An arginine on a helix, with nonpolar side chains close by, marks the binding site on this target, a polymerase nucleotidyl transferase domain-containing protein from an Anaerolineae bacterium.

Target sequence: MARLTLLELIAEVQAFLRRLGATEAILFGSRARGEELLNSDVDLVIISPNFAGRTFPERLRLLQEQWTLPLFLEGLPYTPEEIEELRHSRGIVARALEEGIHIHCGCVYGEQIVRALRPEELP

The starting binder is a 122-residue nanobody: QVQLQESGGGLVQAGGSLRLSCAVSGSSISDSDVDWYRQAPGKQRELVASLTSDGDTYYADSVKGRFTITRDNAKNTVYLQMNSLKPEDTAVYYCHAIIPTRSSDRPYRMYWGQGTQVTVSS

A model of the two together, with the target as the first chain:
């Protein structure tokens, strides 16, 4: 695979969020810091109320079923309520929330609007 | 470091059987969810069979009654017994494990094997 730019990755993550029905992800780790190797994992916190009532393994399977890139996804799927608890911890999620790149699906509530990326939003 | 290594794939005639094995190193599978996925050319990867840590199983409708997932915790190995194989079962089969960690905010991690080719000739 040719090197994926950060903007291309963000667009792919937005499409992933739409397929998953999630509203937001936080990209963290080497790709968020610009330190990645060609084959580095994609580290994401994924936030969706639709994870409620599902076990963590069930959530991980949902991620794998919707992830289409040929890069490993290191995903952390949480509900908004769980994120608010984790925000105050001293773990990976709290650090990602403080230092990561926040990616929104670009959805409009009540109606799905597909917004084309403008040229300045592409690499 | 955790590694999953599949074996047992190959070419088989329709109606035949194969047993896939997935040897896991670097962590115990006893408390893990373990799965088999497959991907045919030009198709999305699909879940074929799942075995949870507490013993529940799931099978895709297309394989139900023909495939059986098991694990041997002493050998740290996952199996997929595939009977009554059909050309439609031709795919790369991937072992997948969801293994608990000691971390409170990454309580599980996912691991994939490299895949093993299963080809069913008519």
């Amino acid at each position: 695979m040719a090197r994926l730019t950060l903007l291309e990755l963000i667009a792919e993550v937005q499409a992933f969020l739409r397929r998953l029905g999630a509203t937001e992800a936080i990209l963290f780790g080497s790709r968020a810091r610009g330190e990645e190797l060609l084959n580095s994992d994609v580290d994401l916190v994924i936030i969706s109320p639709n994870f409620a009532g599902r076990t963590f393994p069930e959530r991980l399977r949902l991620l794998q079923e919707q992830w289409t890139l040929p890069l490993f996804l290191e995903g952390l799927p949480y509900t908004p309520e769980e994120i608010e608890e984790l925000r105050h911890s001293r773990g990976i999620v709290a650090r990602a929330l403080e230092e990561g790149i926040h990616i929104h699906c670009g959805c409009v509530y009540g109606e799905q609007i597909v917004r084309a990326l403008r040229p300045e939003e592409l690499p | 470091q955790v590694q999953l290594q599949e074996s047992g794939g190959g070419l088989v005639q329709a109606g035949g059987s194969l047993r896939l094995s997935c040897a896991v190193s670097g962590s115990s599978i006893s408390d893990s969810d373990v799965d088999w996925y497959r991907q045919a050319p030009g198709k999305q990867r699909e879940l074929v069979a799942s075995l949870t840590s507490d013993g529940d199983t799931y099978y895709a409708d297309s394989v139900k009654g023909r495939f059986t997932i098991t694990r041997d915790n002493a050998k740290n190995t996952v199996y997929l017994q595939m009977n009554s194989l059909k050309p439609e079962d031709t795919a790369v089969y991937y072992c997948h494990a969801i293994i608990p960690t000691r971390s409170s905010d990454r309580p599980y991690r996912m691991y994939w094997g490299q895949g093993t080719q299963v080809t069913v000739s008519s």

Every structure and binding outcome here is a computational prediction, not a measurement. Residues are numbered sequentially along each chain, without an antibody numbering scheme.

That arginine, the target's Arg61, begins with salt bridges to Asp33 and Asp35 in the binder's CDR1 loop, while CDR3 supplies most other contacts. Each mutant is made from the best design so far and compared with it.

Would dropping R109Y mean missing a better binder? The binder's Arg109, in CDR3, forms a salt bridge with Glu74 on a target strand. No, drop it: predicted binding declines sharply, and no reliable pose emerges. Tyrosine has no positive charge, so the lost pairing is the likely cause.

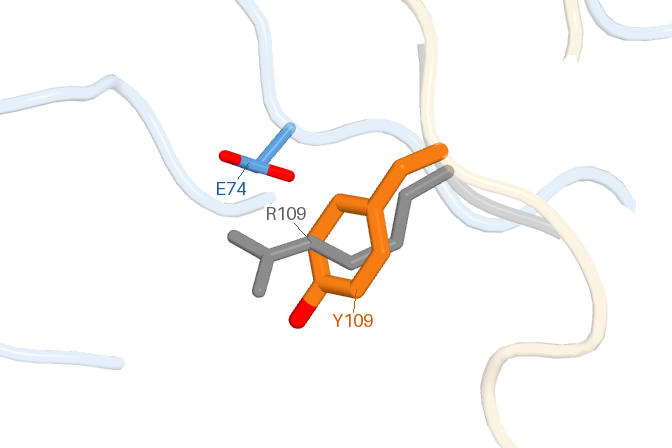
R109Y beside target Glu74, with the old side chain gray, the new one orange and target residues blue. Throughout, dashed lines are the polar contacts of just the one model drawn; a bond that most other predictions lack is treated as absent in the text.

Do D105F, P107V and Y108N make a better or a worse binder? In CDR3, Asp105 hydrogen-bonds to the target backbone at Tyr78, Ile92 and Val93, Pro107 rests on target Phe56, and Tyr108 covers Phe56 and Pro57. The prediction is a far worse binder, with no dependable placement. Lost hydrogen bonds and lost ring packing could both contribute.

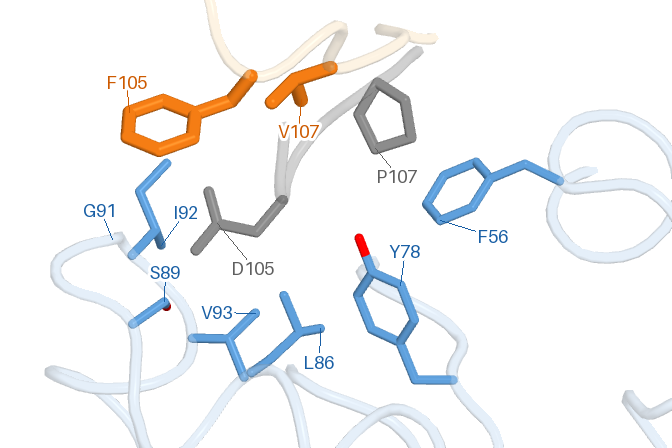
D105F and P107V near target Phe56, Tyr78, Ile92 and Val93.

Do D33E, R102D and S104R weaken the interaction? The binder's Asp33 pairs with target Arg61, while its Arg102 has no lasting contact and its Ser104 grazes target Tyr78. No, the modelled interaction tightens, and all three are carried forward. Glu33 keeps the salt bridge and now lies against target Pro57, Arg104 takes over from Asp105 in contacting target Leu86, and Asp102 stays unengaged. Longer reach may help, but no one substitution can take the credit.

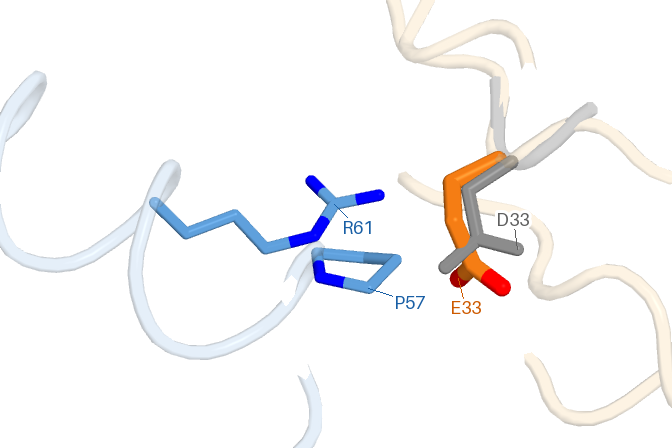
D33E beside target Pro57 and Arg61.

Where does the mutant with S50V, R104S and Y108E stand? Ser50, in CDR2, hydrogen-bonds to target Arg61, Arg104 leans on target Leu86, and Tyr108 meets target Phe56 and Pro57. It is predicted to fall far behind the best design so far, without a credible pose. Putting a charge against nonpolar rings is one plausible cost, and removing the serine hydroxyl is another.

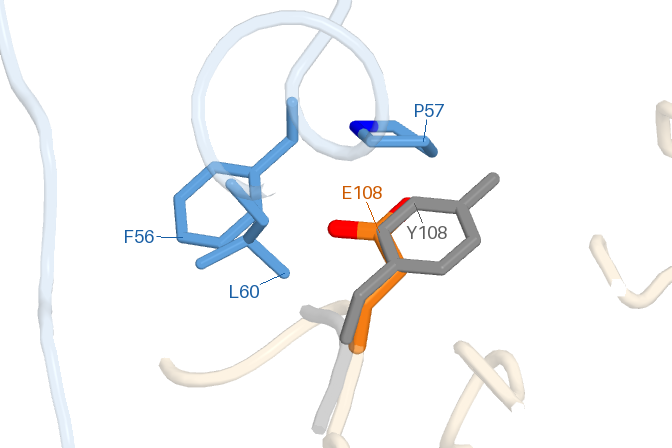
Y108E near target Phe56, Pro57 and Leu60.

Would we miss a better binder by setting aside D105H, P107V and Y108K? The binder's Asp105 holds the target backbone at Ile92 and Val93, while its Pro107 and Tyr108 share target Phe56. No, computed binding drops steeply, and the pose is uncertain. Histidine, though polar, is probably a poor stand-in for a carboxylate, but the two lost rings could matter as much.

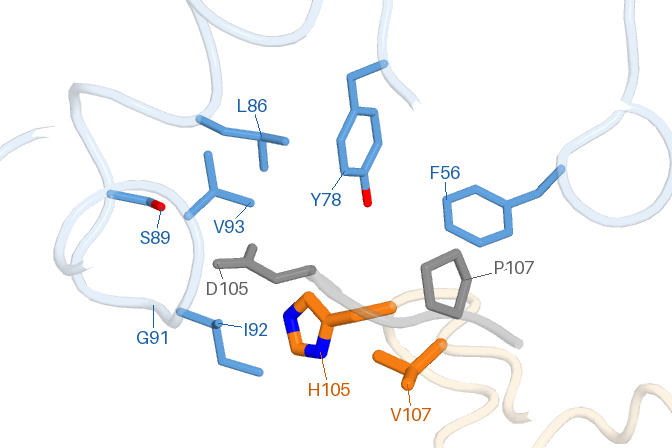
D105H and P107V with target Phe56, Tyr78, Ile92 and Val93.

Is the binder better or worse with D105P alone? Its Asp105 makes a backbone hydrogen bond to target Tyr78, besides bonding to Ile92 and Val93. It is predicted to be much worse and cannot be placed with confidence. Proline lacks both a carboxylate and a backbone NH, and it restricts the loop, any of which could undo this network.

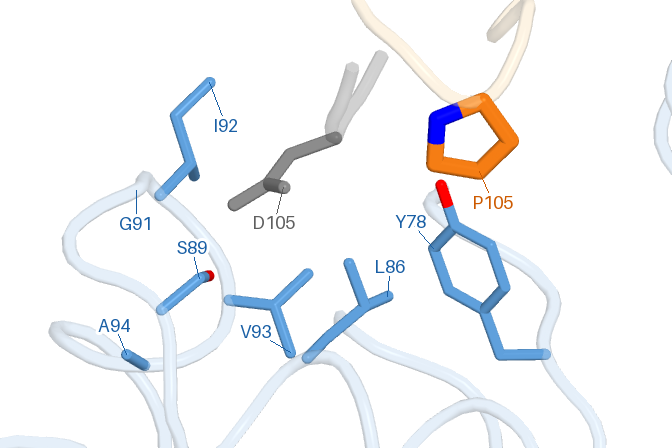
D105P among target Tyr78, Gly91, Ile92 and Val93.

Does M110E loosen the binder's hold? Met110, in CDR3, sits against Leu60 on a target helix. No, the predicted interaction tightens, and the substitution is kept. Glu110 still touches Leu60 and also packs against and hydrogen-bonds to target Gln64. The binder's framework residues Tyr37 and Arg45 gain contacts with Gln64 too, and its Asp35 settles against target Arg61. Glutamate seems to suit this spot because its carbon stem preserves packing while its tip offers the glutamine a polar partner.

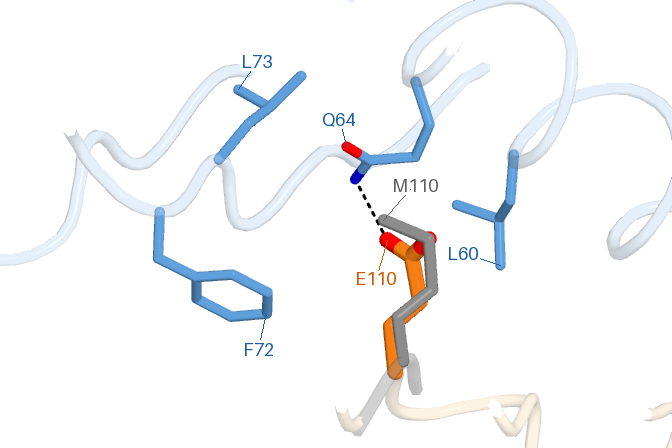
M110E near target Leu60, Gln64 and Phe72.

How does the mutant with E33I, S50L and L51S compare with the best design so far? The binder's Glu33 and Ser50 make a salt bridge and a hydrogen bond with target Arg61, while its Leu51 has no consistent contact. It lands far behind in predicted binding, with no trustworthy pose. Replacing two of the arginine's polar partners with hydrocarbon probably leaves its charge poorly satisfied, although L51S might also disturb the nanobody itself.

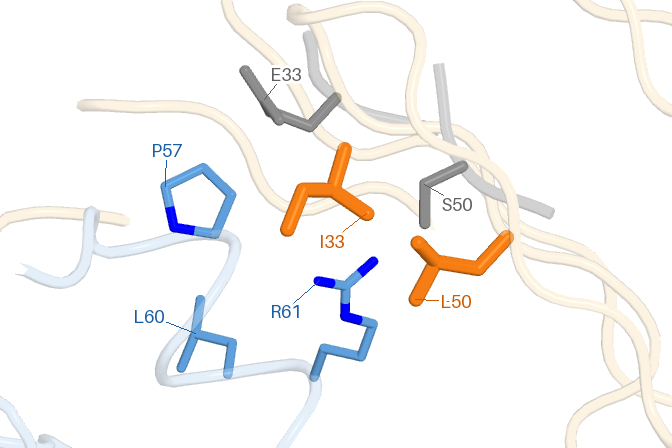
E33I and S50L around target Pro57, Leu60 and Arg61.

Would discarding S30R, V34F and D105E cost us a better binder? In CDR1, Ser30 has no regular target partner and Val34 only brushes target Arg61; in CDR3, Asp105 bonds to the target backbone. Yes, keep all three: this mutant is predicted to bind better. Glu105 retains the bonds to target Tyr78, Ile92 and Val93, adds one to Ser89 and reaches Leu86. Arg30 and Phe34 gain no contacts, and the binder loses Tyr37's packing on target Gln64 and Ser50's bond to Arg61. The longer acid is the most visible explanation, but it is not tested alone.

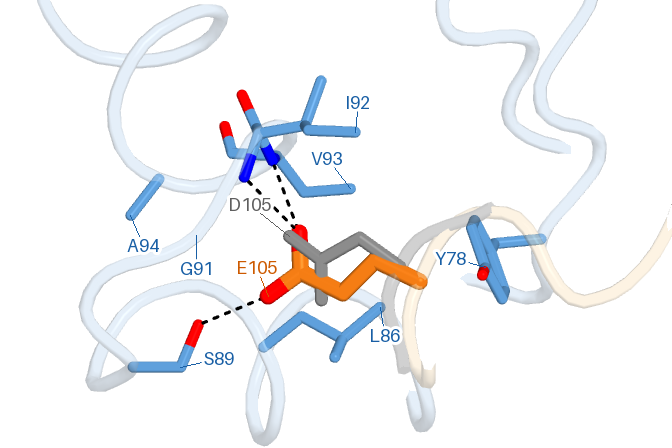
D105E among target Tyr78, Leu86, Ser89, Ile92 and Val93.

Do R104M, P107I and E110L improve or worsen the binder? Its Arg104 now only skims target Tyr78, Leu86 and Ser89, Pro107 contacts target Phe56, and Glu110 engages target Leu60 and Gln64. They greatly worsen predicted binding and leave the pose unresolved. Leucine cannot supply the side-chain hydrogen bond to Gln64, and losing proline may relax the loop's shape.

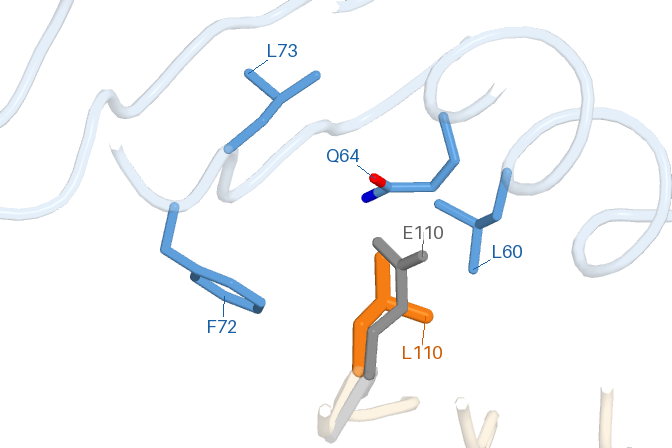
E110L near target Leu60, Gln64 and Phe72.

Is the interaction weaker with I98V, R106V and P107L? In CDR3, Ile98 lies against target Pro57 and Arg61, Arg106 pairs with target Glu74 and touches Leu76, and Pro107 meets target Phe56. Yes, it is computed to be far weaker, with no convincing pose. Valine cannot replace the salt bridge, a likely cost, though altered packing at the other two positions may add to it.

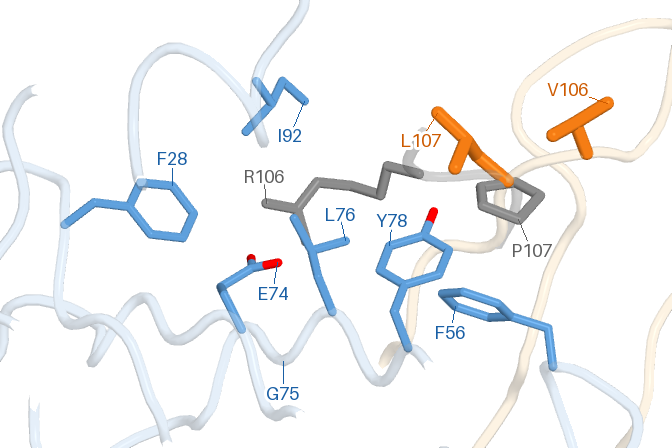
R106V and P107L near target Phe56, Glu74 and Leu76.

Where do E33D, P107D and E110R leave the binder? Its Glu33 contacts target Pro57 and Arg61, Pro107 rests on target Phe56, and Glu110 bonds to target Gln64. They leave it far behind the best design so far in predicted binding, and its placement is unclear. Aspartate at 33 pairs with Arg61 in the starting design, so suspicion falls more on the charge beside Phe56 or the charge reversal at 110.

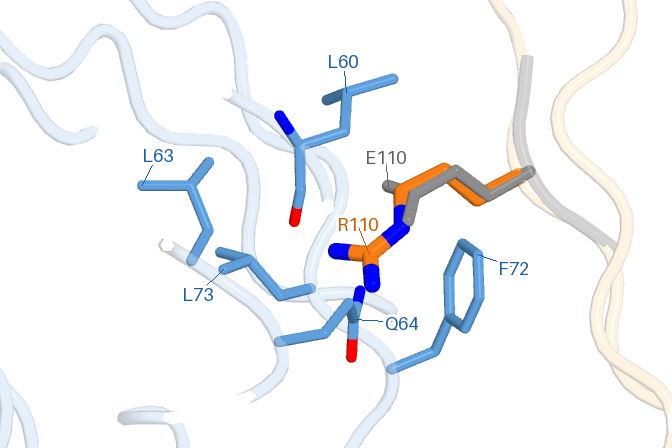
E110R beside target Leu60, Leu63 and Gln64.

Would passing over S50T mean missing a better binder? The binder's Ser50 by now makes only glancing contact with target Arg61. No, predicted binding is about the same, so serine stays. Thr50 keeps a hydroxyl and packs against Arg61, but that extra contact apparently adds little.

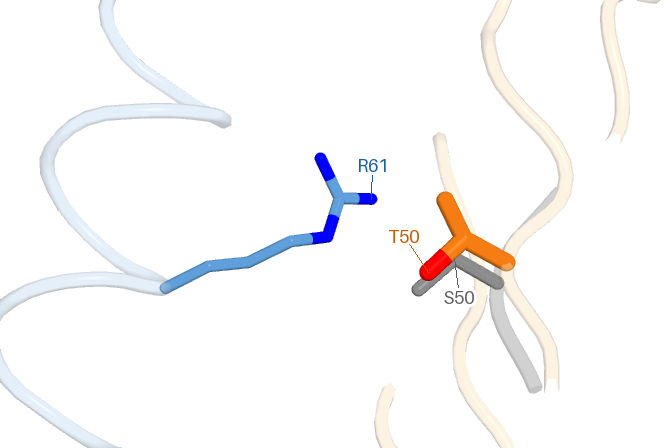
S50T beside target Arg61.

Do L51A, P107F and R109I give a better or a worse binder? The binder's Leu51 scarcely reaches target Arg61, Pro107 sits on target Phe56, and Arg109 pairs with target Glu74. A far worse binder is expected, and no firm pose is found. As with R109Y, the positive charge at 109 is gone, which may be enough to explain the result whatever the other substitutions do.

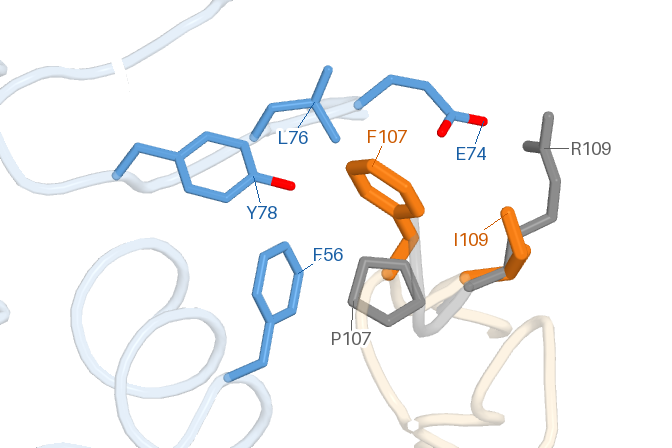
P107F and R109I near target Phe56 and Glu74.

Do R104S, E105D and E110M, which restore three starting residues, weaken the interaction? The binder's Arg104 touches the target only lightly, Glu105 bonds to target Ser89 and nearby backbone, and Glu110 bonds to target Gln64. Yes, the predicted interaction weakens, and the mutant is not kept. Ser104 grazes target Tyr78, Asp105 keeps the backbone bonds but misses Ser89, and Met110 packs against Leu60 and Gln64 without a hydrogen bond. The binder's Arg45 also loses its bonds to Gln64, although its Ile98 gains contact with Leu60. The added packing seemingly fails to repay the lost hydrogen bonds.

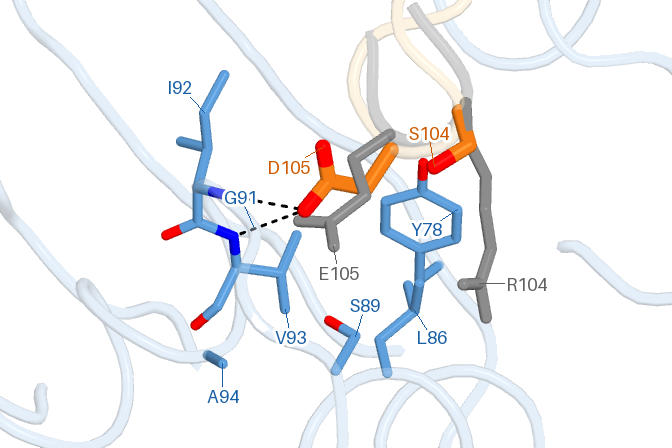
E105D and R104S near target Tyr78, Leu86, Ser89 and Val93.

The best design overall carries S30R, D33E, V34F, R102D, S104R, D105E and M110E. Its interface is modelled with confidence, and it is predicted to bind far better than the starting nanobody.

Final sequence: QVQLQESGGGLVQAGGSLRLSCAVSGSSIRDSEFDWYRQAPGKQRELVASLTSDGDTYYADSVKGRFTITRDNAKNTVYLQMNSLKPEDTAVYYCHAIIPTDSRERPYREYWGQGTQVTVSS

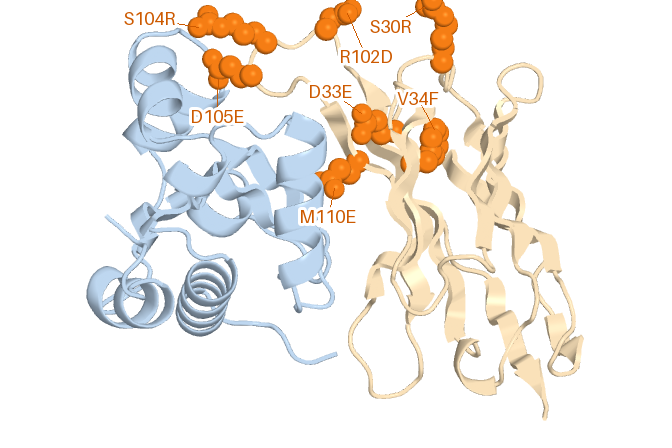
The final complex, with the target pale blue, the binder pale orange and side chains that differ from the start as orange spheres.

Against this target, the predictions favor acids at binder positions 33 and 35 around target Arg61, and arginines at 106 and 109 facing target Glu74. They favor an acid at binder position 105 for the target backbone at Ile92 and Val93, probably glutamate, which also reaches Ser89. Glutamate is preferred to methionine at 110, where it joins the binder's Arg45 in bonding to target Gln64.

Nonpolar packing comes from the binder's Ile98, Pro107 and Tyr108 around target Phe56 and Pro57, and from its Trp112 on target Gln64 and Phe72. Every mutant that replaces Pro107 or Tyr108 fares far worse in prediction, though neither is changed alone. The clearest things to avoid are proline at 105 and loss of the positive charge at 109. With less certainty, the predictions also argue against charges beside Phe56 and against swapping the polar partners of Arg61 or Gln64 for hydrocarbon.